A nanobody against a Ferrimonas acetyltransferase domain

A surface that mixes oily and charged side chains poses a double problem: a binder must cover the nonpolar parts closely while offering partners to the polar groups it takes away from water. The site here, a largely helical face of a GNAT acetyltransferase domain-containing protein from Ferrimonas, was such a surface. All the structures and outcomes below reflect how a predictive model saw the interface, and none came from an experiment.

Target sequence: MSCPDLICQPLEVMALPLVDRFYRQHGGKDRCRRHDRVWVARRQGRMVAVARRVPLESHWVLRGLLVDDTERRQGVATELLQCLLEECDEPLWCFALSHLKPLYVSLGFQCLDTAAEPLPKAVAGALAAYRRSQPGLLGFIRS

Starting nanobody sequence: DVQLVESGGGLVQPGGSLRLSCAASESSFSRYGMAWYRQGPGEQRELVAVINSFGETWYADSVKGRFTISRDNAKNMVYLLMSNLRPEDTAVYYCNRIFYDPWGQGTQVTVSS

This is the structural model for those sequences.
């Protein structure tokens, strides 16, 4: 039992303002959109982490992972993502810098930025847009 | 509580091989990706290899082609097979989950002629 008292669950759309507050309180710059599918981790009722599945045309992208500083390195991020992924029956994309490659591999993602396979058009466009500010971003897919 | 016990370290000559083992006490072990780290004398701990719950792997460039990570979920074990060892592989080796602070005592690997 690596994360006692941690409860990971989806968050209903009407509660999305709580997530925006969580981002603001913890230095995050992300904001929810109404079609985001949001997962939260709570410890004894307190929100301690958030992650979102964000629509991109016919695809989903993992965005906005944030863990409360006081809960870091206790497996919260990986537990939240495991719960999110176990209830995800659709492919999920992620964009991340190379130093995070081991994390996403540990969660079952595969890096497709090695030119082994072309990205879907919408995903390639999003990655190119994000690379304008973070040129080292890589694309990851979990099926 | 989860305990991680590393073993299999020792003294070996350059070019030699060792197989490290990591025993985990928790039955939920198979859900998580597991990793080996190492910390050499006067160095920071560095990530060496990762294996996810599906058996897919990642290796640091410094060990790619020489080290092999594997797991046995039925026994709650993770292994690191180290081949063609070099003096710069000398370190204490630890297994753990990614971004998880509790560490075992590790196992010492010394590569010396």
């Amino acid at each position: 039992m690596s994360c006692p008292d941690l409860i990971c669950q989806p968050l209903e759309v009407m509660a999305l303002p709580l997530v925006d507050r969580f981002y603001r309180q913890h230095g995050g710059k992300d904001r929810c959109r109404r079609h985001d599918r949001v997962w939260v981790a709570r410890r004894q009722g307190r929100m301690v982490a958030v992650a979102r599945r964000v629509p991109l045309e016919s695809h989903w992208v993992l965005r906005g992972l944030l863990v409360d500083d006081t809960e870091r390195r206790q497996g919260v991020a990986t537990e939240l993502l495991q719960c999110l992924l176990e209830e995800c029956d659709e492919p999920l994309w992620c964009f991340a810098l190379s130093h995070l490659k081991p994390l996403y591999v540990s969660l079952g993602f595969q890096c497709l930025d090695t030119a082994a396979e072309p990205l879907p058009k919408a995903v390639a466009g999003a990655l190119a847009a994000y690379r304008r500010s973070q040129p080292g971003l890589l694309g990851f897919i979990r099926s | 509580d989860v305990q991680l016990v590393e073993s299999g370290g020792g003294l070996v000559q350059p070019g030699g091989s060792l197989r490290l083992s990591c025993a985990a006490s928790e039955s939920s072990f198979s859900r998580y990706g597991m990793a080996w780290y190492r910390q050499g004398p006067g160095e920071q701990r560095e990530l060496v290899a990762v294996i996810n719950s599906f058996g897919e792997t990642w290796y640091a460039d410094s060990v790619k082609g020489r080290f092999t990570i594997s797991r046995d979920n039925a026994k709650n074990m993770v292994y690191l097979l180290m081949s063609n060892l070099r003096p710069e592989d000398t370190a204490v080796y630890y297994c753990n989950r990614i971004f998880y602070d509790p560490w075992g005592q590790g196992t010492q690997v010394t590569v010396s002629s």

Residues are numbered sequentially along each chain, not by an antibody scheme. In the starting model, the nanobody's CDR2 and framework residue L47 lay against the target helix carrying P102, V105 and S106. CDR1 made polar contacts around target E79, while CDR3 reached target L103 and the loop bearing R73 and Q74. Every mutation was in the nanobody, and each variant was made from and compared with the working design, the best one up to that point.

1. W58→Y was disfavored by the calculation. In CDR2, the tryptophan had rested against target K101, P102 and V105, whereas the variant could not be placed reliably. A tyrosine ring is smaller than an indole and may have covered this stretch of helix less well.

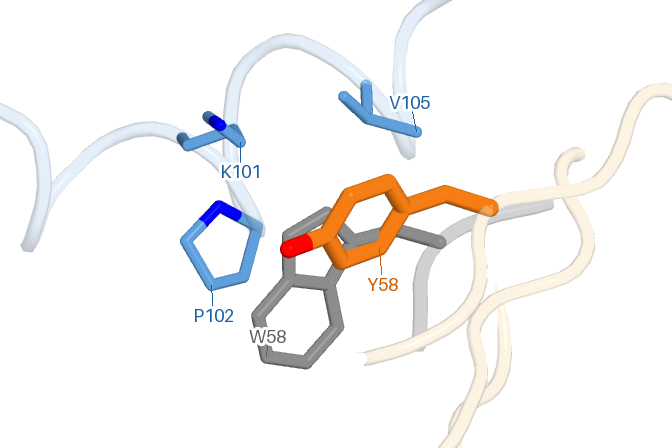
W58→Y beside target K101, P102 and V105, with the old side chain in gray, the new one in orange and target residues in blue. Only one of the repeated predictions is pictured each time, with dashes for its possible hydrogen bonds; some don't hold up in repeat predictions, and the text doesn't count them.

2. With E56→I, the modelled interaction got weaker. This CDR2 glutamate had only grazed target G108 and Q110, and the variant's placement was uncertain. The mutation traded a charge for a branched hydrocarbon, but such faint starting contacts did not explain the loss.

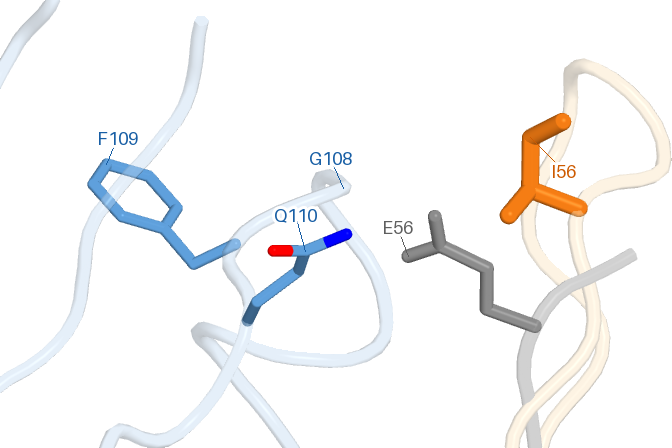
E56→I near target G108, F109 and Q110.

3. G33→T/S53→K was predicted to diminish binding. G33 in CDR1 had just brushed target S106, and S53 in CDR2 had no consistent partner. The variant added a small polar branch and a long cationic chain, and with no dependable model of the complex, neither could be singled out.

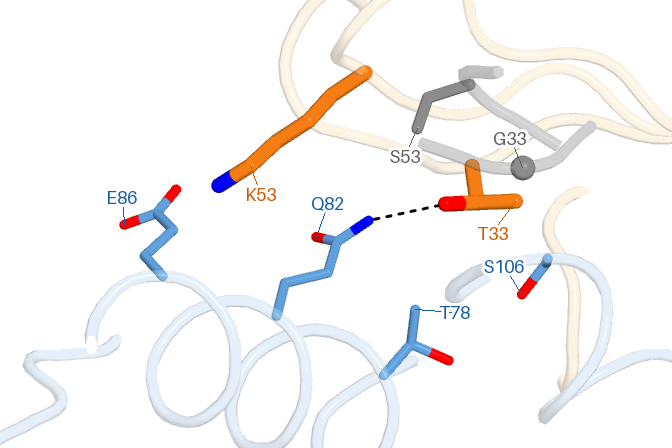
G33→T/S53→K with target T78, Q82, E86 and S106.

4. The calculation disfavored F99→Y. The CDR3 phenylalanine had leaned on target L103, and no clear binding arrangement emerged for the tyrosine. A hydroxyl is costly to bury without a partner, which might have mattered as the nanobody then sat.

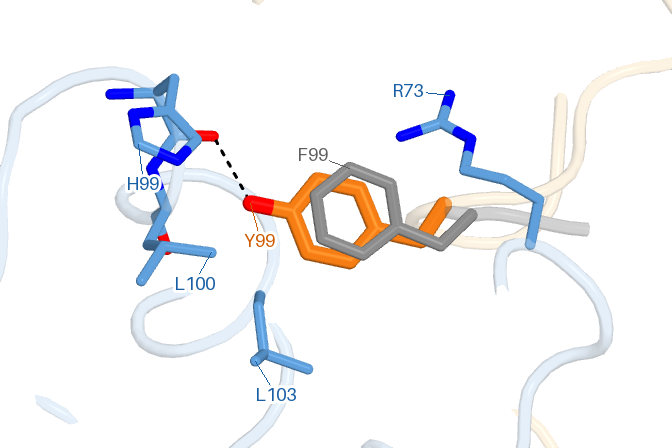
F99→Y among target R73, H99, L100 and L103.

5. S28→A/Y100→W weakened the modelled interaction. S28 in CDR1 had made no lasting contact, while Y100 in CDR3 had lain against target Q74. The variant's position on the target was unresolved. The bulkier ring may have fitted poorly beside the loop, though losing the serine hydroxyl could also have affected CDR1.

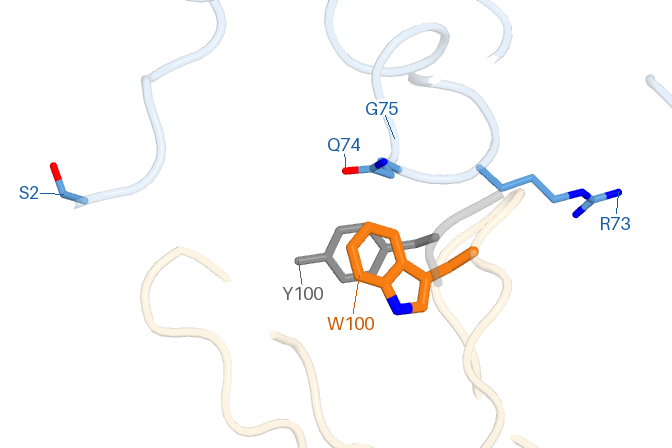
Y100→W beside target S2, R73, Q74 and G75.

6. For N52→W, predicted binding fell. The CDR2 asparagine had hydrogen-bonded to the backbone of target V105 and pressed against S106. The variant gave no trustworthy arrangement, plausibly because a large indole could not reproduce the close approach of a small amide to the end of a helix.

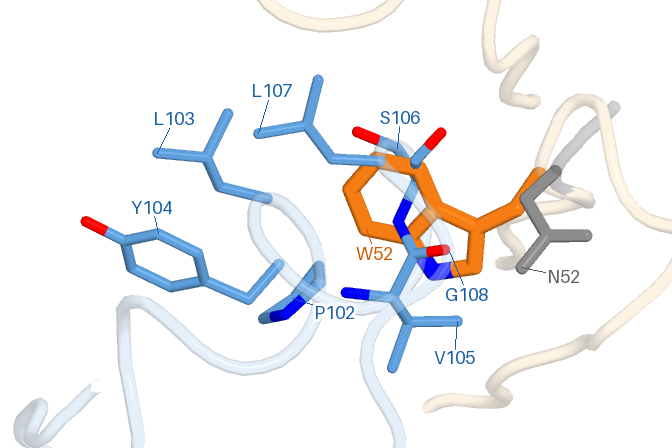
N52→W, overlaid on the earlier design's pose, near target V105, S106, L107 and G108.

7. G33→I/E56→I was predicted to boost binding greatly, and this variant became the working design. Where glycine had hardly reached target S106, I33 nestled against target T78, Q82 and L107. I56 moved from the glutamate's marginal contacts onto target S106. The whole nanobody shifted: N52 now hydrogen-bonded to the backbone of target S106, and F99 gained target L100. In exchange, R31 and Y32 gave up their polar links to target E79, and V50 left target S106. Since E56→I alone had been disfavored, I33 probably mattered by filling space that glycine left empty. It was never tested alone, however, so the gain belonged to the pair.

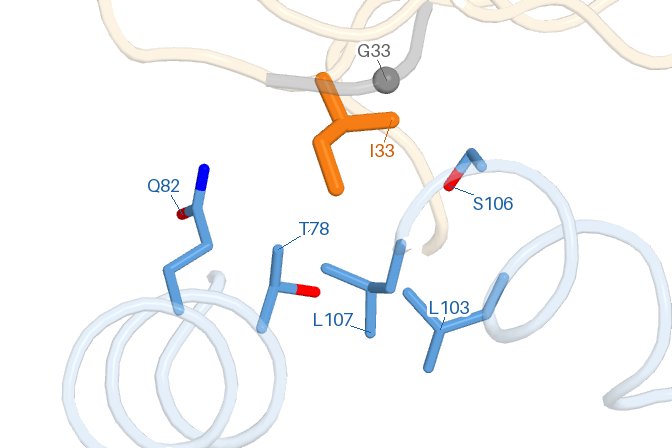
G33→I among target T78, Q82, L103, S106 and L107.

8. N52→V/I56→Y made the modelled interaction much weaker. Both original CDR2 residues had touched target S106, and the variant could not be docked with any certainty. Valine has no side-chain group to replace the asparagine's hydrogen bond, a loss consistent with variant 6, but the larger tyrosine may also have crowded the helix.

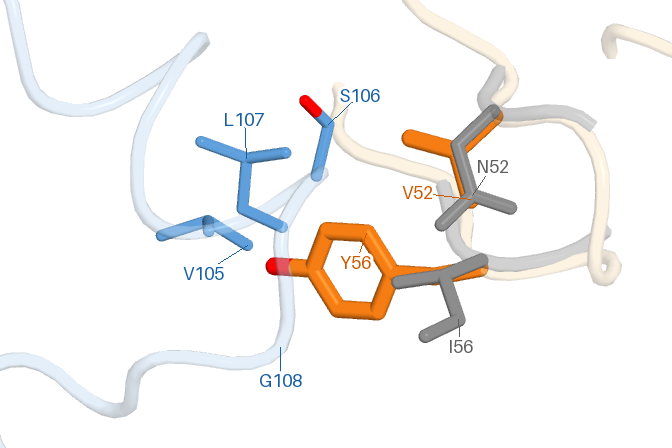
N52→V/I56→Y, superimposed on the earlier design's pose, beside target V105, S106, L107 and G108.

9. R97→H was strongly disfavored by the calculation. In the working design, this CDR3 arginine formed a salt bridge with target E79, whereas the histidine only lay against target T78. Shorter and usually uncharged, histidine probably lacked both the reach and the charge suited to this acidic part of the helix.

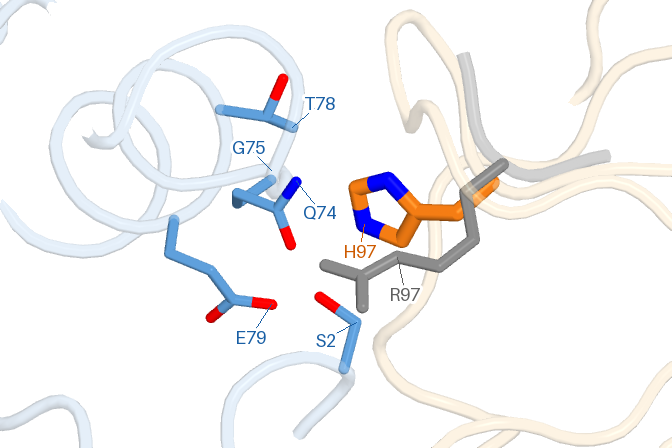
R97→H near target T78 and E79.

10. F99→Y, now on the new working design, left predicted binding about the same and was not kept. The ring retained its contacts with target L100 and L103, and the hydroxyl added a hydrogen bond to the backbone of target H99. That bond may have just repaid the cost of taking the hydroxyl out of water. The contrast with variant 4 showed that a mutation's effect could depend on the rest of the design.

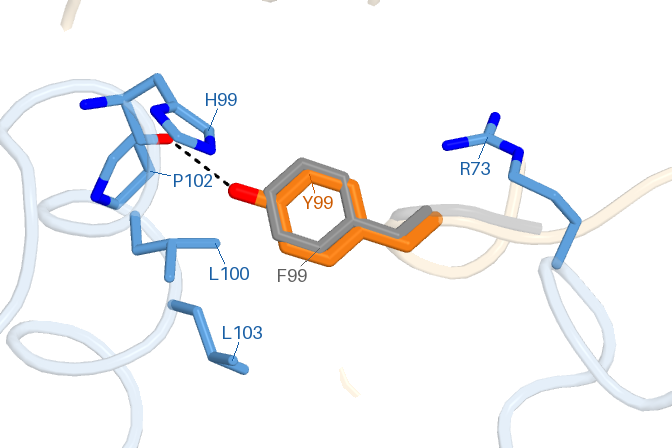
F99→Y with target H99, L100, P102 and L103.

11. Y100→F made essentially no difference to the modelled interaction, and the tyrosine stayed. Both rings lay against target Q74, suggesting that the hydroxyl contributed little at this loop.

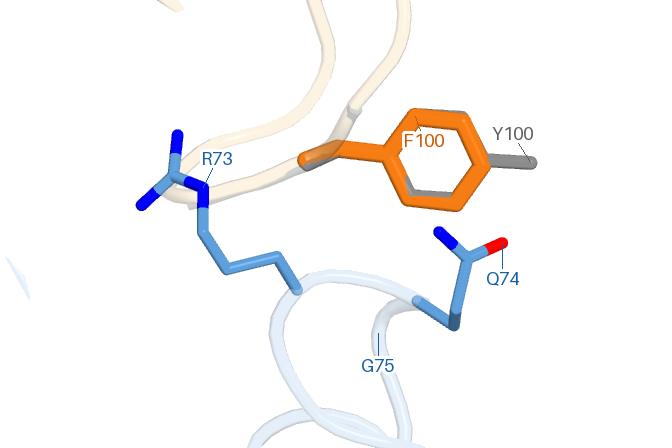
Y100→F beside target R73, Q74 and G75.

12. Predicted binding dropped sharply with R31→Y/Y100→D. In CDR1, Y31 kept the arginine's backbone hydrogen bond to target Q82 and added contact with target M1, while D100 still touched target Q74. These contacts did not explain the drop. Both mutations made the nanobody more negative, which may have been unwelcome near target E79 and E86, but their effects could not be separated.

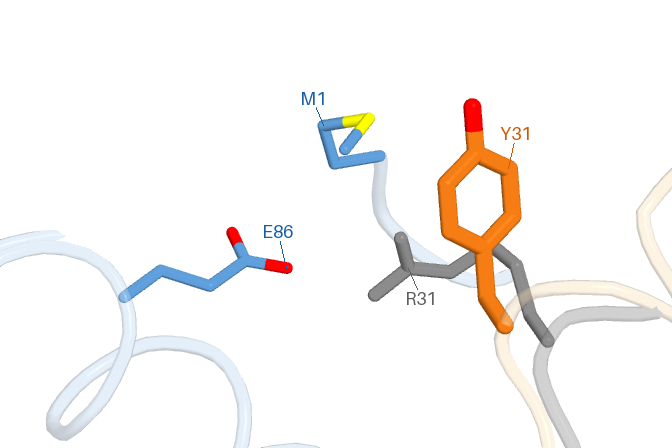
R31→Y near target M1 and E86.

13. The calculation strongly disfavored R97→N/F99→N. The original CDR3 residues had supplied the salt bridge to target E79 and the cover over target L100 and L103, and the variant had no well-defined placement. A short neutral amide is a poor substitute for either a long cation or a hydrophobic ring, so both mutations could have contributed.

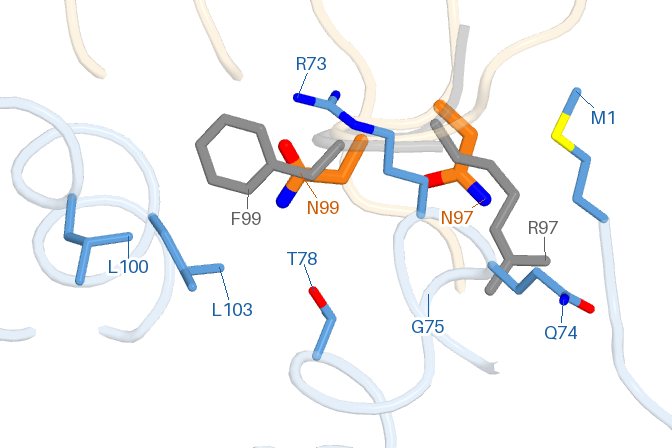
R97→N/F99→N with target Q74, T78, L100 and L103.

14. I33→F was predicted to diminish binding greatly. The isoleucine had fitted among target T78, Q82 and L107, while the phenylalanine variant yielded no credible complex. Both side chains are hydrophobic, so shape was the likely difference: a rigid, flat ring may have been too large for a space that suited a compact branch.

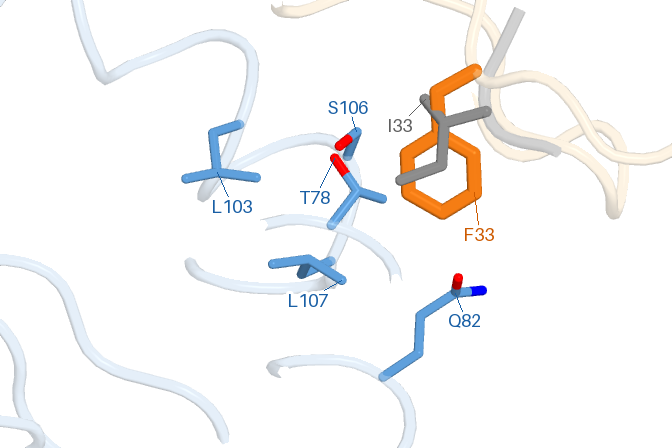
I33→F among target T78, Q82, L103, S106 and L107.

15. With S53→P, the modelled interaction got stronger, and the mutation joined the working design. The serine had lacked a regular partner, and the proline made only glancing contact with target Q82, seemingly too little to account for the gain. Proline restricts the backbone and may have steadied CDR2 next to the hydrogen-bonding N52.

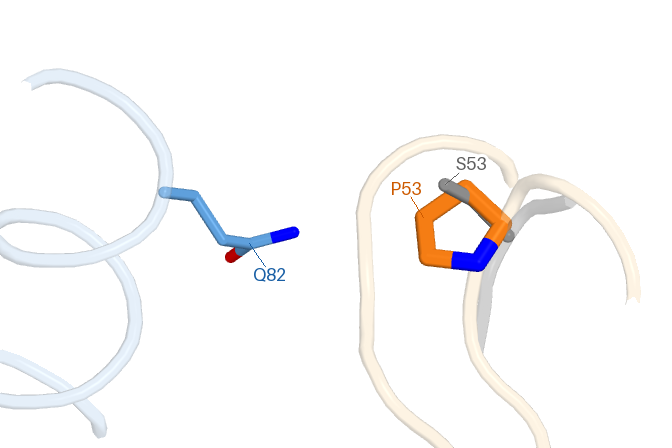
S53→P near target Q82.

16. The calculation was largely indifferent to Y100→A, which was not carried forward. The tyrosine's contact with target Q74 gave way to light touches on target R73 and G75, so the ring appeared dispensable. The salt bridge from R97 to target E79 also disappeared without an evident penalty, a warning against attributing variant 9 to that bond alone.

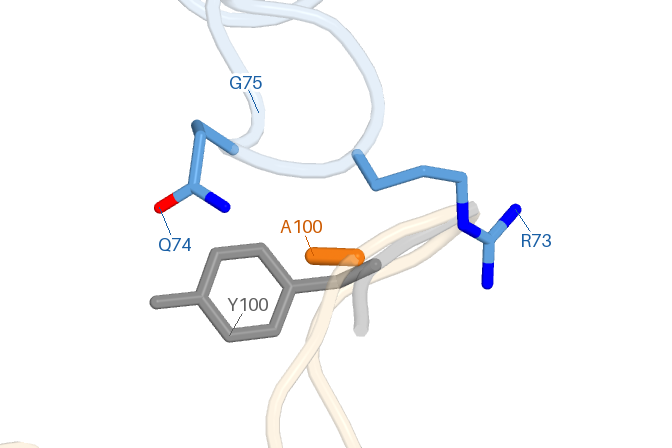
Y100→A beside target R73, Q74 and G75.

17. R97→G/D101→E was predicted to diminish binding. Glycine lost the arginine's link to target E79. D101, also in CDR3, had held target R73 through a salt bridge, close packing and a hydrogen bond between backbones, but the longer glutamate scarcely reached it despite having the same charge. The nanobody moved, taking I33 from target T78 and Q82 toward P102 and L103, bringing L47 onto target K101 and breaking R31's bond to target Q82. Either mutation could have prompted the rearrangement.

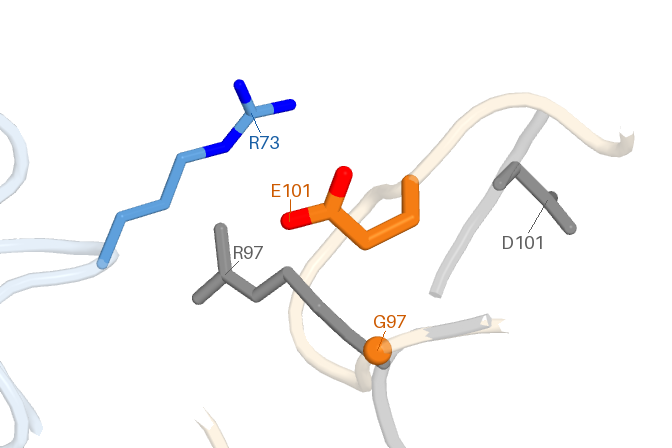
R97→G/D101→E near target R73, with the old binder overlaid on the new pose.

18. F99→I left the modelled interaction far weaker. The phenylalanine had covered target L100 and L103, but the isoleucine met target R73 in a shifted complex. I33 lost target T78 and Q82, and Y32 hydrogen-bonded to the backbone of target R73. R31 left target Q82 for Q74 and came close to the like-charged target R43. Hydrophobicity alone seemed insufficient at position 99, where a broad ring may have helped hold the nanobody in place.

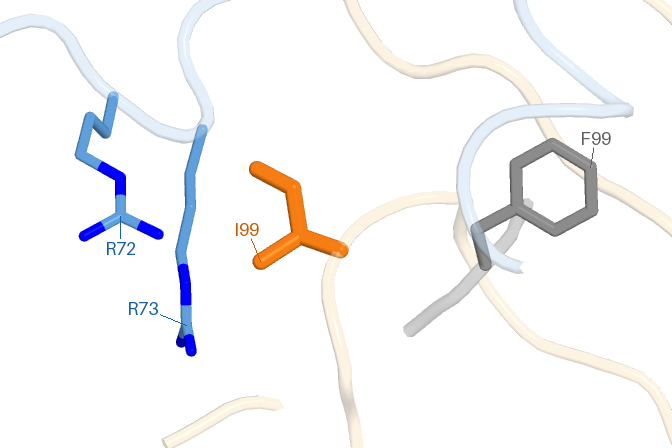
F99→I near target R72 and R73, with the old binder overlaid on the new pose.

The best design overall was variant 15, carrying G33→I/S53→P/E56→I. The calculation favored it greatly over the start and modelled its interface with confidence.

Final nanobody sequence: DVQLVESGGGLVQPGGSLRLSCAASESSFSRYIMAWYRQGPGEQRELVAVINPFGITWYADSVKGRFTISRDNAKNMVYLLMSNLRPEDTAVYYCNRIFYDPWGQGTQVTVSS

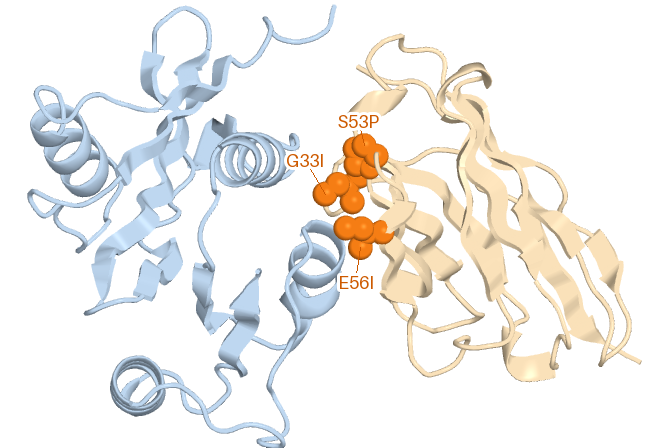
The whole final complex, with the target in pale blue, the nanobody in pale orange and the side chains that differ from the start as orange spheres.

For this target, the predictions favored close nonpolar packing on the helices, bordered by well-placed polar groups. The preferred nanobody had a branched hydrophobe, I33, against target T78, Q82 and L107, together with I56 on target S106. It had aromatic rings at W58, over target P102 and V105, and at position 99, over target L100 and L103, where tyrosine matched phenylalanine only in the later design. L47 and I98 added packing around target P102, although neither was varied.

On the polar side, the predictions favored keeping the small amide of N52 at the target backbone, a long cation at R97 near target E79, and the short acid D101 at target R73, though D101 was only changed in combination. Proline was preferred to serine at position 53, and position 100 tolerated phenylalanine or alanine. The predictions argued against a ring at position 33, a bulky residue at 52, a smaller ring at 58, and shortening R97 or giving up the aromatic ring at 99.